What makes a minibinder better against a ComGF family competence protein?

The target is the ComGF family competence protein from Sharpea porci, possibly one domain of it: MKIPKVQLDSDVSVGVKQLSDYLMTGVVESHNVELVYKDRENQEFRVFLNDHRLVKTPGYETLIMNIDEISFFEENDFLFIRIKRGHREFEYLIGDLYEKNSREIEEEHEEEIP

The starting binder is a 70-residue minibinder: QNSKKEYIKEAKKLVQKVKKIKRKLKKSSKGKKKLKKEYRKARWELFMFLQNNLPDMLEIQKKFIKAIAQ

Backbone model:
Amino acid sequence: MKIPKVQLDSDVSVGVKQLSDYLMTGVVESHNVELVYKDRENQEFRVFLNDHRLVKTPGYETLIMNIDEISFFEENDFLFIRIKRGHREFEYLIGDLYEKNSREIEEEHEEEIP
Amino acid sequence: QNSKKEYIKEAKKLVQKVKKIKRKLKKSSKGKKKLKKEYRKARWELFMFLQNNLPDMLEIQKKFIKAIAQ
Repeated sequence: MKIPKVQLDSDVSVGVKQLSDYLMTGVVESHNVELVYKDRENQEFRVFLNDHRLVKTPGYETLIMNIDEISFFEENDFLFIRIKRGHREFEYLIGDLYEKNSREIEEEHEEEIP
Repeated sequence: QNSKKEYIKEAKKLVQKVKKIKRKLKKSSKGKKKLKKEYRKARWELFMFLQNNLPDMLEIQKKFIKAIAQ
């Protein structure tokens, strides 16, 4: 039986899309070492690399396997994930933080008046 | 292929929309709240478009986002 050629690293794209879907219905709280977000029910979730797997907890859902490194970063208030697998490196868009970042600036500017 | 070319063409159009509103925000002396709302909507349209397409397009998304700063 001849199996169609599987696109290399398509599982990375699928896992990233799933992560992005979770973030679309939630609120990103932070993205330093781990990505932390809350869903519509205000439940907190953490996304991080553990034992070469990108996982989401609570529930310990594995989003992507066989990952060597990850990092999160912002560009123009958009959130990206950088993923390294062997010699390949990927950067994917996963969120828009414009509203969150704008609110934080306004709060910092106005907050201290009793 | 044609669908990839159309994806890129639409993404560029959405980026230009975001950039146009961003320039208006920089020049605005009044009505900034309305322009910020328009900016937020244009950014969301771009984000949703980039996210609602085939997974094989995810790798080029950063280029479109960087173009906003240009």

No binding is measured here: the structures come from a model, and each binding effect is a prediction scored from the modelled interface.

The site on the target combines greasy and charged surface. Its strands supply Phe78, Phe80, Tyr92, Leu93, Ile94 and Gly95, along with the acidic Glu75, Glu91 and Asp96, and a loop adds Asn76 and Asp77. Helical residues line the rest: Ser13, Lys17, Ser20, Asp21 and Met24 in one stretch, and Tyr98, Glu99, Ser102 and Glu106 in another.

The starting binder covers this site with its second and third helices. On helix 2, Lys36 forms a salt bridge with the target's Glu106, Tyr39 and Arg40 lie against Tyr98, and Arg43 forms a salt bridge with Asp96. Further along, Trp44, Phe47 and Met48 cover Met24, while Leu50 meets Leu93. On helix 3, Leu58 touches Tyr92, Lys62 pairs with Glu91, and Ile65 and Ile68 reach Phe78. This design is the first "current lead", and each variant is built on whichever design holds that place.

1. The first variant carries three edits: tyrosine 39 to valine and tryptophan 44 to methionine on helix 2, and proline 55 to asparagine in the loop before helix 3. It underperforms the current lead in silico, so the starting design stays in place. Val39 still touches the target's Tyr98, but Met44 loses Trp44's contact with Met24 and only grazes Asp96. Asn55 trades proline's contact with Ser13 for a hydrogen bond to it. One inference is that swapping two aromatic side chains for smaller or more flexible ones weakens the greasy contact, though the three edits can't be separated.

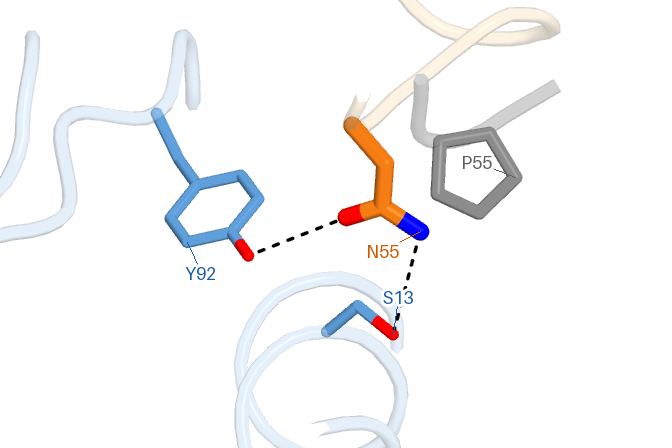
Proline 55 to asparagine near the target's Ser13 and Tyr92, with the old binder laid onto the new pose; the old side chain is gray, the new one orange and the target's residues blue. Only one of the repeated predictions is pictured each time, with dashes for its possible hydrogen bonds; the text goes by what most predictions agree on, which may be fewer bonds.

2. Here there is a single edit on helix 2, arginine 40 to isoleucine. It is predicted to be advantageous, a plain gain, and becomes the current lead. Arg40 lies against the target's Tyr98 and Glu99, and Ile40 keeps both contacts. Nearby, Lys36 now touches Tyr98 and hydrogen-bonds to Ser102, while Arg43 loses its hydrogen bond to the backbone of Asp77. A likely reason is that a greasy side chain suits the aromatic face of Tyr98 better than a charged one.

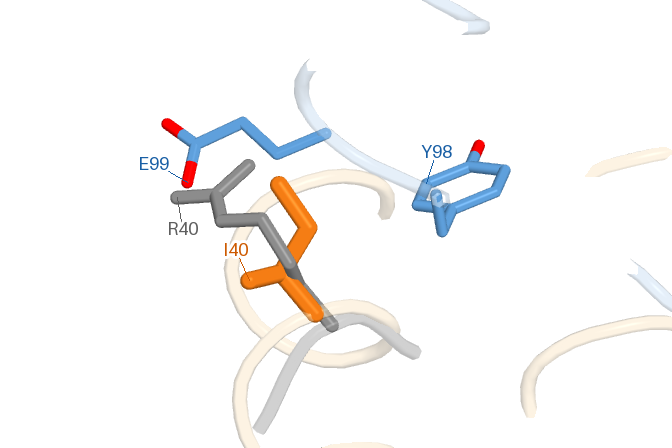
Arginine 40 to isoleucine, with the target's Tyr98 and Glu99.

3. The next variant combines lysine 32 to arginine, glutamine 51 to valine and leucine 58 to isoleucine. It is expected to be a much stronger binder, and all three edits carry forward in the new current lead. Residue 32 has no lasting contact with the target in either form. Gln51 hydrogen-bonds to Ser20 and to the backbone of Leu93; Val51 gives up both bonds, keeps its contact with Met24 and Leu93, and adds Lys17. Ile58 keeps Tyr92 and adds Phe80 and Glu91. The gain fits better greasy contact at 51 and 58, but no variant isolates either edit.

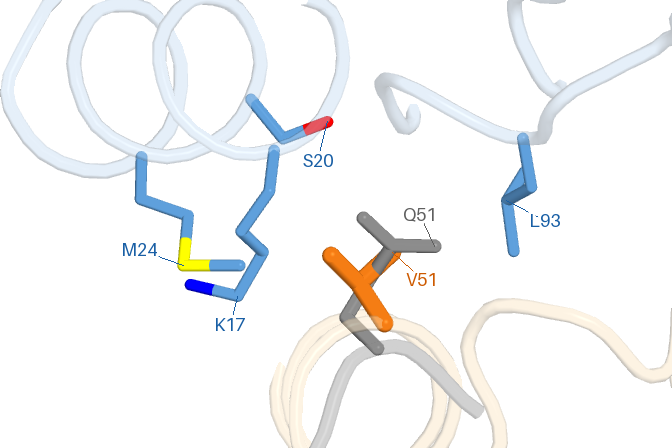
Glutamine 51 to valine, with the target's Lys17, Ser20, Met24 and Leu93.

4. This variant brings together proline 55 to asparagine, glutamine 61 to valine and isoleucine 65 to alanine. The set is predicted to be tolerated, with about the same binding, and the current lead stays. Pro55 has only a marginal contact with the target's Tyr92, whereas Asn55 rests on Tyr92 and Leu93 and hydrogen-bonds to the backbone of Leu93. Val61 keeps glutamine's contact with Leu93. Ala65 holds on to Phe78 but loses Asn76 and Leu93. Perhaps the new contacts at 55 offset the loss at 65, though the combination can't prove it.

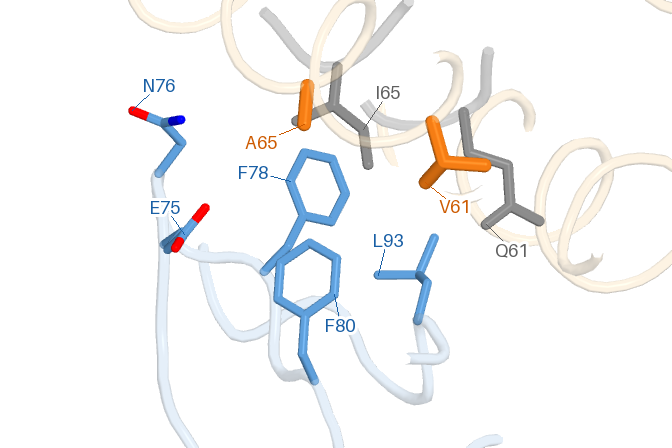
Isoleucine 65 to alanine and glutamine 61 to valine, with the target's Glu75, Asn76, Phe78, Phe80 and Leu93.

5. Now proline 55 to asparagine is tried alone on the current lead. It is predicted to bind far more weakly and is not kept. Asn55 gains a hydrogen bond to the backbone of the target's Ser13, but on helix 3 Gln61 lets go of Leu93 and Lys62 loses its salt bridge with Glu75. The local contact doesn't explain the drop; the losses on helix 3 may contribute. The previous variant shows that the same edit can be accommodated in other company.

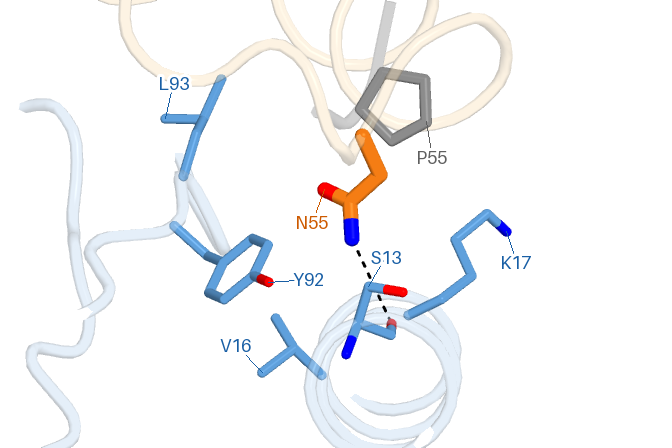
Proline 55 to asparagine, with the target's Ser13, Val16, Lys17, Tyr92 and Leu93.

6. Three edits arrive together: serine 29 to lysine, methionine 48 to valine and asparagine 52 to aspartate. In silico the variant performs about level with the current lead, which remains. Residue 29 sits in a loop away from the target before and after. Val48 still touches Met24. Asn52 hydrogen-bonds to the target's Lys17, and Asp52 replaces that bond with a salt bridge. Asp52 also sits near the target's Asp21, so the attraction to Lys17 may be partly cancelled by repulsion between like charges.

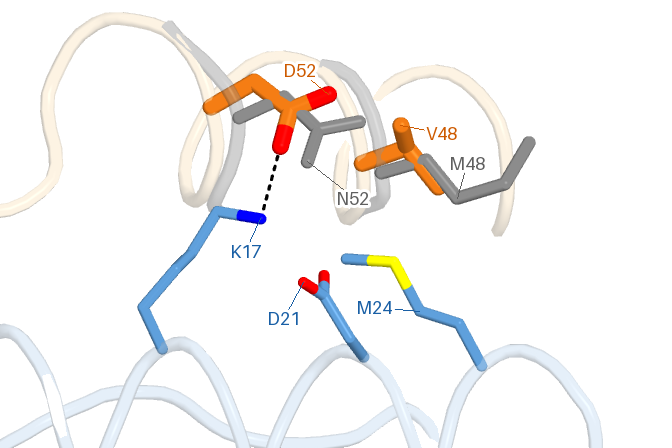
Asparagine 52 to aspartate and methionine 48 to valine, with the target's Lys17, Asp21 and Met24.

7. Asparagine 52 to aspartate then appears by itself. It is predicted to be strongly damaging, and the current lead is unchanged. The salt bridge with the target's Lys17 forms again, yet Val51 loses its contact with that same lysine, Gln61 leaves Leu93, and Lys62 drops its salt bridge with Glu75. The new charge pair evidently doesn't pay for the rest in the model. Why the same edit is harmless in the preceding set is not clear from the contacts.

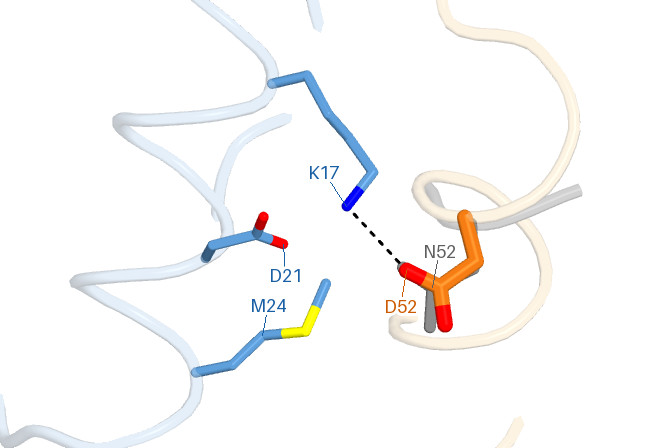
Asparagine 52 to aspartate, with the target's Lys17, Asp21 and Met24.

8. Arginine 43 to methionine is a lone edit in the middle of helix 2. The variant is expected to be a much weaker binder, and the current lead holds. Arg43 forms a salt bridge with the target's Asp96, hydrogen-bonds to the backbone of Asn76, and lies against Phe78 and Tyr98. Met43 keeps only the contact with Phe78 and Tyr98. The simplest inference is that an uncharged side chain cannot satisfy Asp96.

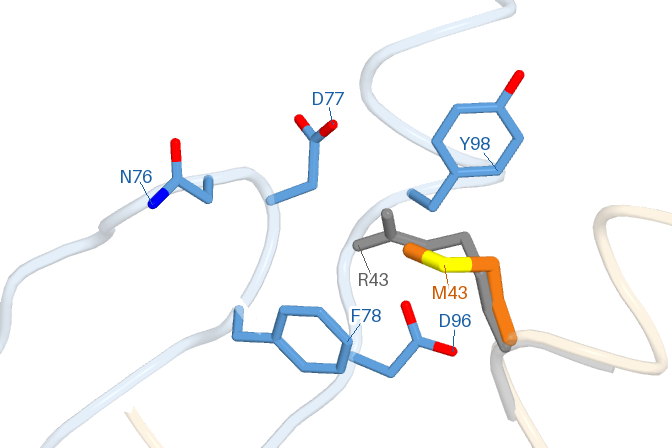
Arginine 43 to methionine, with the target's Asn76, Asp77, Phe78, Asp96 and Tyr98.

9. Leucine 50 to valine, isoleucine 58 to leucine and alanine 69 to methionine are made together. The variant underperforms by a wide margin in silico and is dropped. Val50 makes only slight contact with the target's Leu93, where Leu50 rests firmly. Leu58 keeps Glu91 but loses Phe80 and Tyr92, and Met69 stays on Asn76 as alanine does. The shorter side chain at 50 probably fills less space against Leu93, although the shares of the three edits remain unknown.

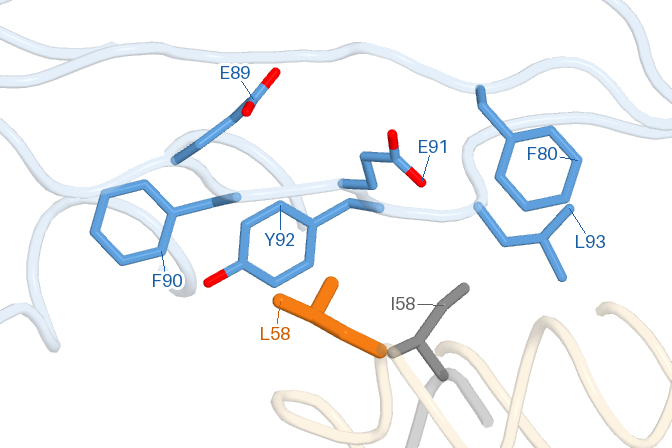
Isoleucine 58 to leucine, with the target's Phe80, Glu89, Phe90, Glu91, Tyr92 and Leu93.

10. This variant changes tyrosine 39 to isoleucine, arginine 43 to isoleucine and lysine 62 to arginine. It is predicted to bind far more weakly, and the current lead stays. In the lead, Tyr39 touches the target's Tyr98, Arg43 pairs with Asp96, and Lys62 pairs with Glu75 and Glu91. The model gives no trustworthy placement for the variant, so its new contacts can't be read. Losing the charge at 43 is a plausible contributor, but the set doesn't isolate it.

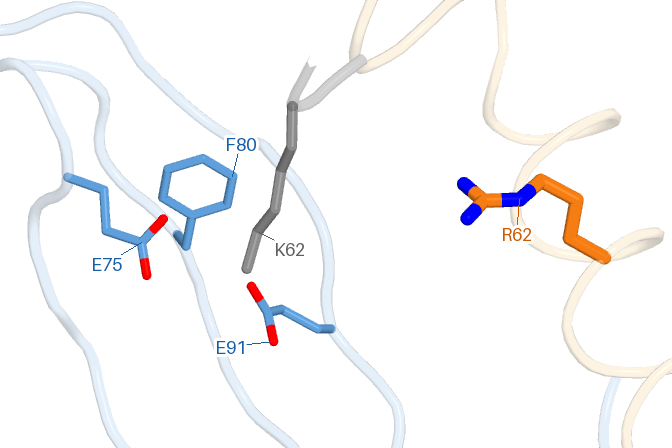
Lysine 62 to arginine, with the variant laid onto the earlier design's pose and the target's Glu75, Phe80 and Glu91 drawn.

11. Glutamate 38 to glutamine is a single edit on helix 2. It is predicted to be tolerated, with essentially no change, and the current lead is kept. Neither side chain has a lasting contact with the target, and no other contact shifts. Removing a negative charge here probably matters little because the position lies away from the interface.

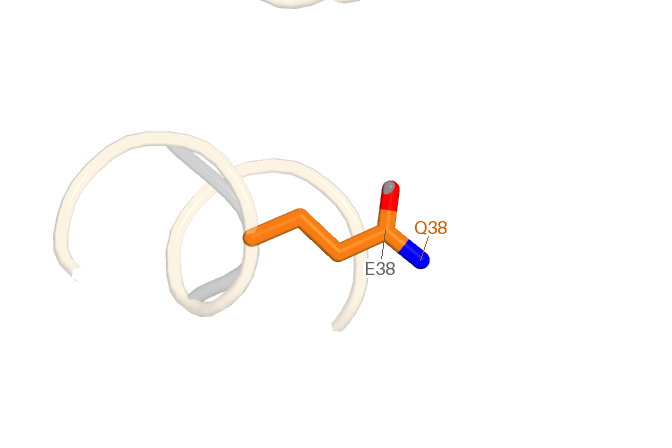
Glutamate 38 to glutamine, with no target residue close enough to be drawn.

12. Methionine 48 to valine, glutamine 61 to valine and isoleucine 65 to proline are combined. The variant is expected to be a weaker binder, and it does not replace the current lead. Val48 and Val61 keep their predecessors' contacts with the target's Met24 and Leu93. Pro65 touches Phe78, Phe80 and Leu93 but not Asn76, while Lys62 loses its salt bridge with Glu75. Proline generally fits poorly within a helix, which may disturb helix 3, but the edits are not separated.

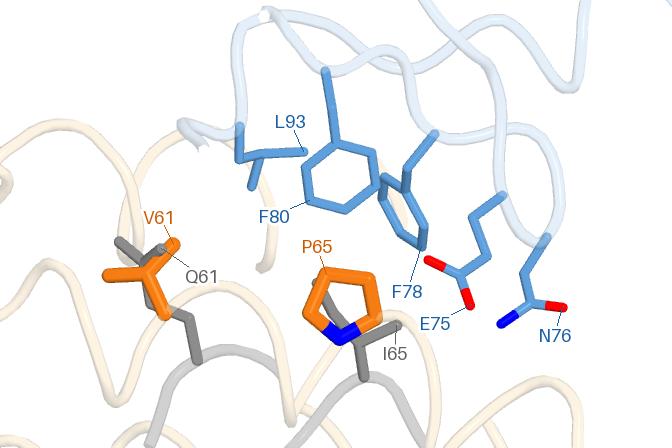
Isoleucine 65 to proline and glutamine 61 to valine, with the target's Glu75, Asn76, Phe78, Phe80 and Leu93.

13. Isoleucine 65 to alanine is now made alone. It is predicted to be severely damaging, so isoleucine remains in the current lead. Ala65 reaches the target's Phe78 but no longer Asn76 or Leu93. Ile58 also loses Phe80, and although Lys66 gains a salt bridge with Glu75, Lys62 loses its own. The small side chain presumably covers too little greasy surface, a loss that the earlier set with edits at 55 and 61 seems able to absorb.

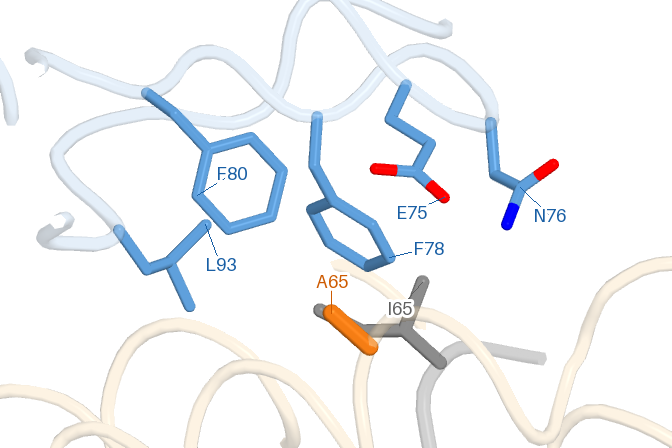
Isoleucine 65 to alanine, with the target's Glu75, Asn76, Phe78, Phe80 and Leu93.

14. Another triple takes isoleucine 40 to asparagine, aspartate 56 to glutamate and lysine 66 to glutamate. It is predicted to bind more weakly, and the current lead survives. Asn40 still touches the target's Tyr98 but loses Glu99. Glu56 gives up the faint contact that Asp56 has with Ser13 and Tyr92. Glu66 places a negative charge near the target's Glu75, so repulsion is a reasonable suspect, alongside the more polar residue at 40.

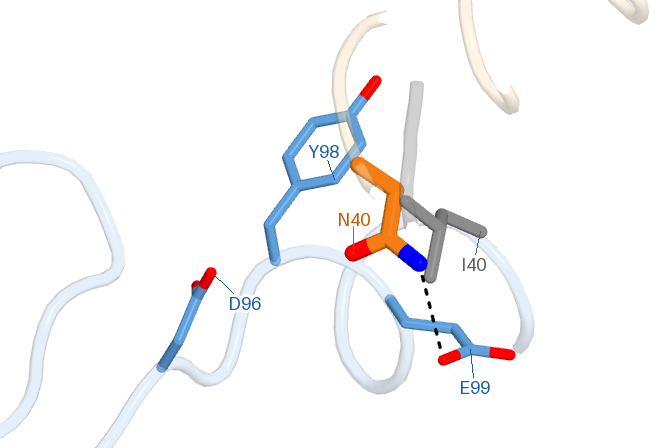
Isoleucine 40 to asparagine, with the target's Asp96, Tyr98 and Glu99.

15. Arginine 43 to lysine, phenylalanine 47 to tyrosine and lysine 62 to aspartate form the next set. The variant falls far short of the current lead in silico and goes no further. Lys43 keeps a positive charge but pairs with the target's Asp77 instead of Asp96. Tyr47 loses Met24 and Ile94 while gaining Phe78. Asp62 forms neither of the salt bridges Lys62 makes with Glu75 and Glu91, and the whole pose shifts. A negative charge facing those glutamates is probably unfavorable, but all three edits may contribute.

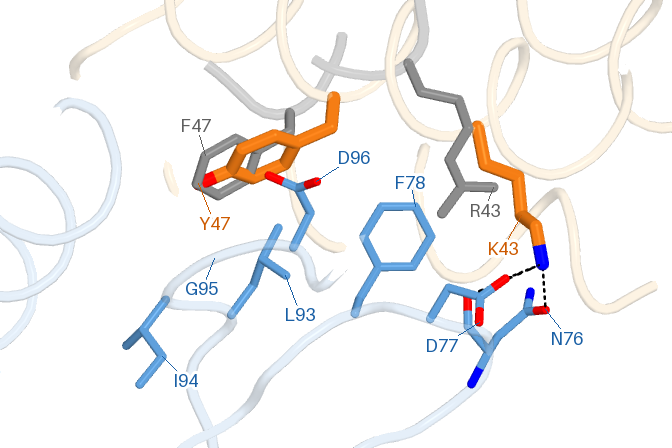
Phenylalanine 47 to tyrosine and arginine 43 to lysine, with the target's Asn76, Asp77, Phe78, Leu93, Ile94, Gly95 and Asp96.

16. Aspartate 56 to alanine is a lone edit in the loop before helix 3. It is predicted to be highly damaging, and the current lead keeps its aspartate. Asp56 only brushes the target's Ser13 and Tyr92, and Ala56 has no lasting contact. On helix 3, Ile58 loses Phe80, Gln61 loses Leu93 and Ala69 loses Asn76. The small direct contact doesn't account for so large a drop, and the contacts don't show what ties this loop to helix 3.

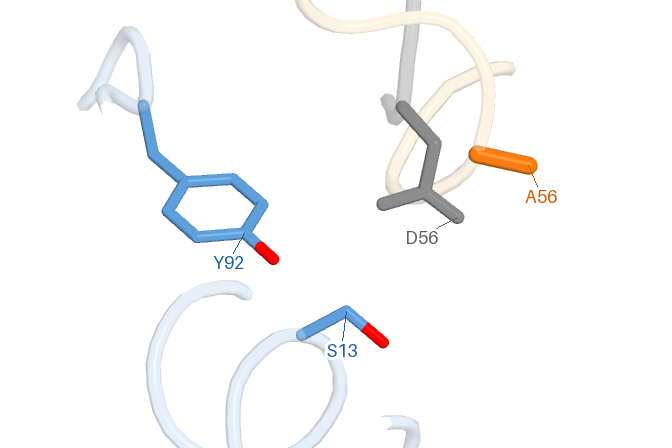
Aspartate 56 to alanine, with the target's Ser13 and Tyr92.

17. Lysine 36 to glutamate, tyrosine 39 to phenylalanine and leucine 50 to arginine are introduced at once. The variant is expected to be a far weaker binder, leaving the current lead in place. The binder adopts a different pose. Glu36 loses the salt bridge with the target's Glu106 and the hydrogen bond to Ser102, and Phe39 no longer meets Tyr98. Arg50 takes up the contacts that Arg43 makes in the lead, including the salt bridge with Asp96. A negative charge at 36 likely suits Glu106 poorly, but the changed pose blurs any finer reading.

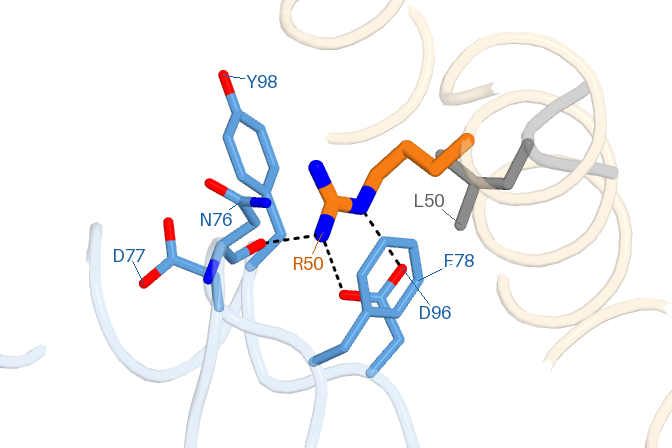
Leucine 50 to arginine, with the old binder laid onto the new pose and the target's Asn76, Asp77, Phe78, Asp96 and Tyr98 drawn.

18. Arginine 43 to tyrosine is again a single edit. It is predicted to bind much more weakly, and the current lead stands. Tyr43 keeps the hydrogen bond to the backbone of the target's Asn76 and lies against Asp77, Phe78, Asp96 and Tyr98, but it makes no salt bridge with Asp96. The pose shifts, Lys36 loses Ser102, and Met48 loses Met24. Aromatic contact apparently doesn't make up for the missing positive charge.

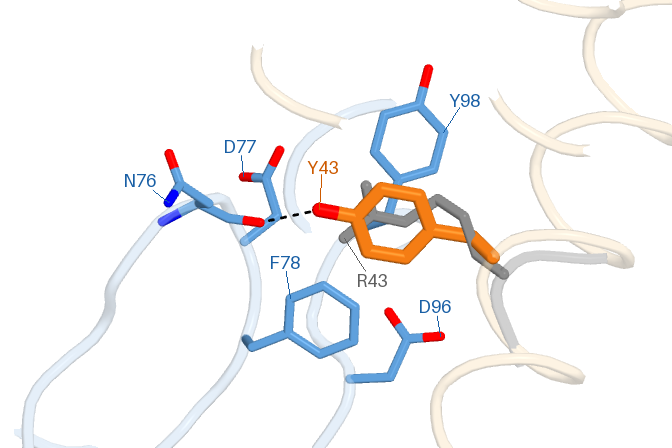
Arginine 43 to tyrosine, with the target's Asn76, Asp77, Phe78, Asp96 and Tyr98.

The best design overall is the variant from paragraph 3, which carries isoleucine 40, arginine 32, valine 51 and isoleucine 58, and is predicted to bind far more tightly than the start: QNSKKEYIKEAKKLVQKVKKIKRKLKKSSKGRKKLKKEYIKARWELFMFLVNNLPDMIEIQKKFIKAIAQ

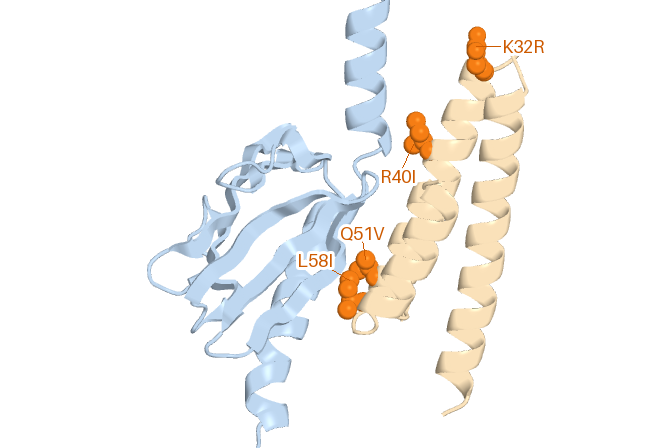
The whole final complex, with the target in pale blue, the binder in pale orange, and the side chains that differ from the start as orange spheres.

What does this target want from a binder? The predictions favor a positive charge at 43, specifically an arginine that pairs with the target's Asp96. Methionine and tyrosine both fail there alone, and lysine, tried only in a set, pairs with Asp77 instead. They also favor lysine at 36 and 62, facing Glu106 and the Glu75 and Glu91 pair. Acidic replacements there appear only in losing sets, so that advice is less certain.

Around these charges, the predictions favor greasy side chains. Isoleucine at 40 against Tyr98 is the clearest case, since it improves binding on its own. Isoleucine at 65 is clearly preferred to alanine when changed alone. Valine at 51 and isoleucine at 58 belong to the most successful set, though their separate shares are unknown. Tyr39, Trp44, Phe47 and Leu50 look worth keeping for their contacts with Tyr98, Met24 and Leu93, but they are tested only in combinations.

The loop and its neighbors call for caution. Proline 55, asparagine 52 and aspartate 56 each lose heavily when changed alone, even where the edit adds a hydrogen bond or salt bridge. The changes at 55 and 52 are nevertheless tolerated within certain sets, so context matters. Several losing variants also loosen Gln61 from Leu93 or Lys62 from Glu75, which makes the seating of helix 3 worth checking after any edit. What to avoid, then, is removing the charge at 43, shrinking residue 65, placing acids opposite the target's glutamates, and trusting one new polar contact to offset losses elsewhere.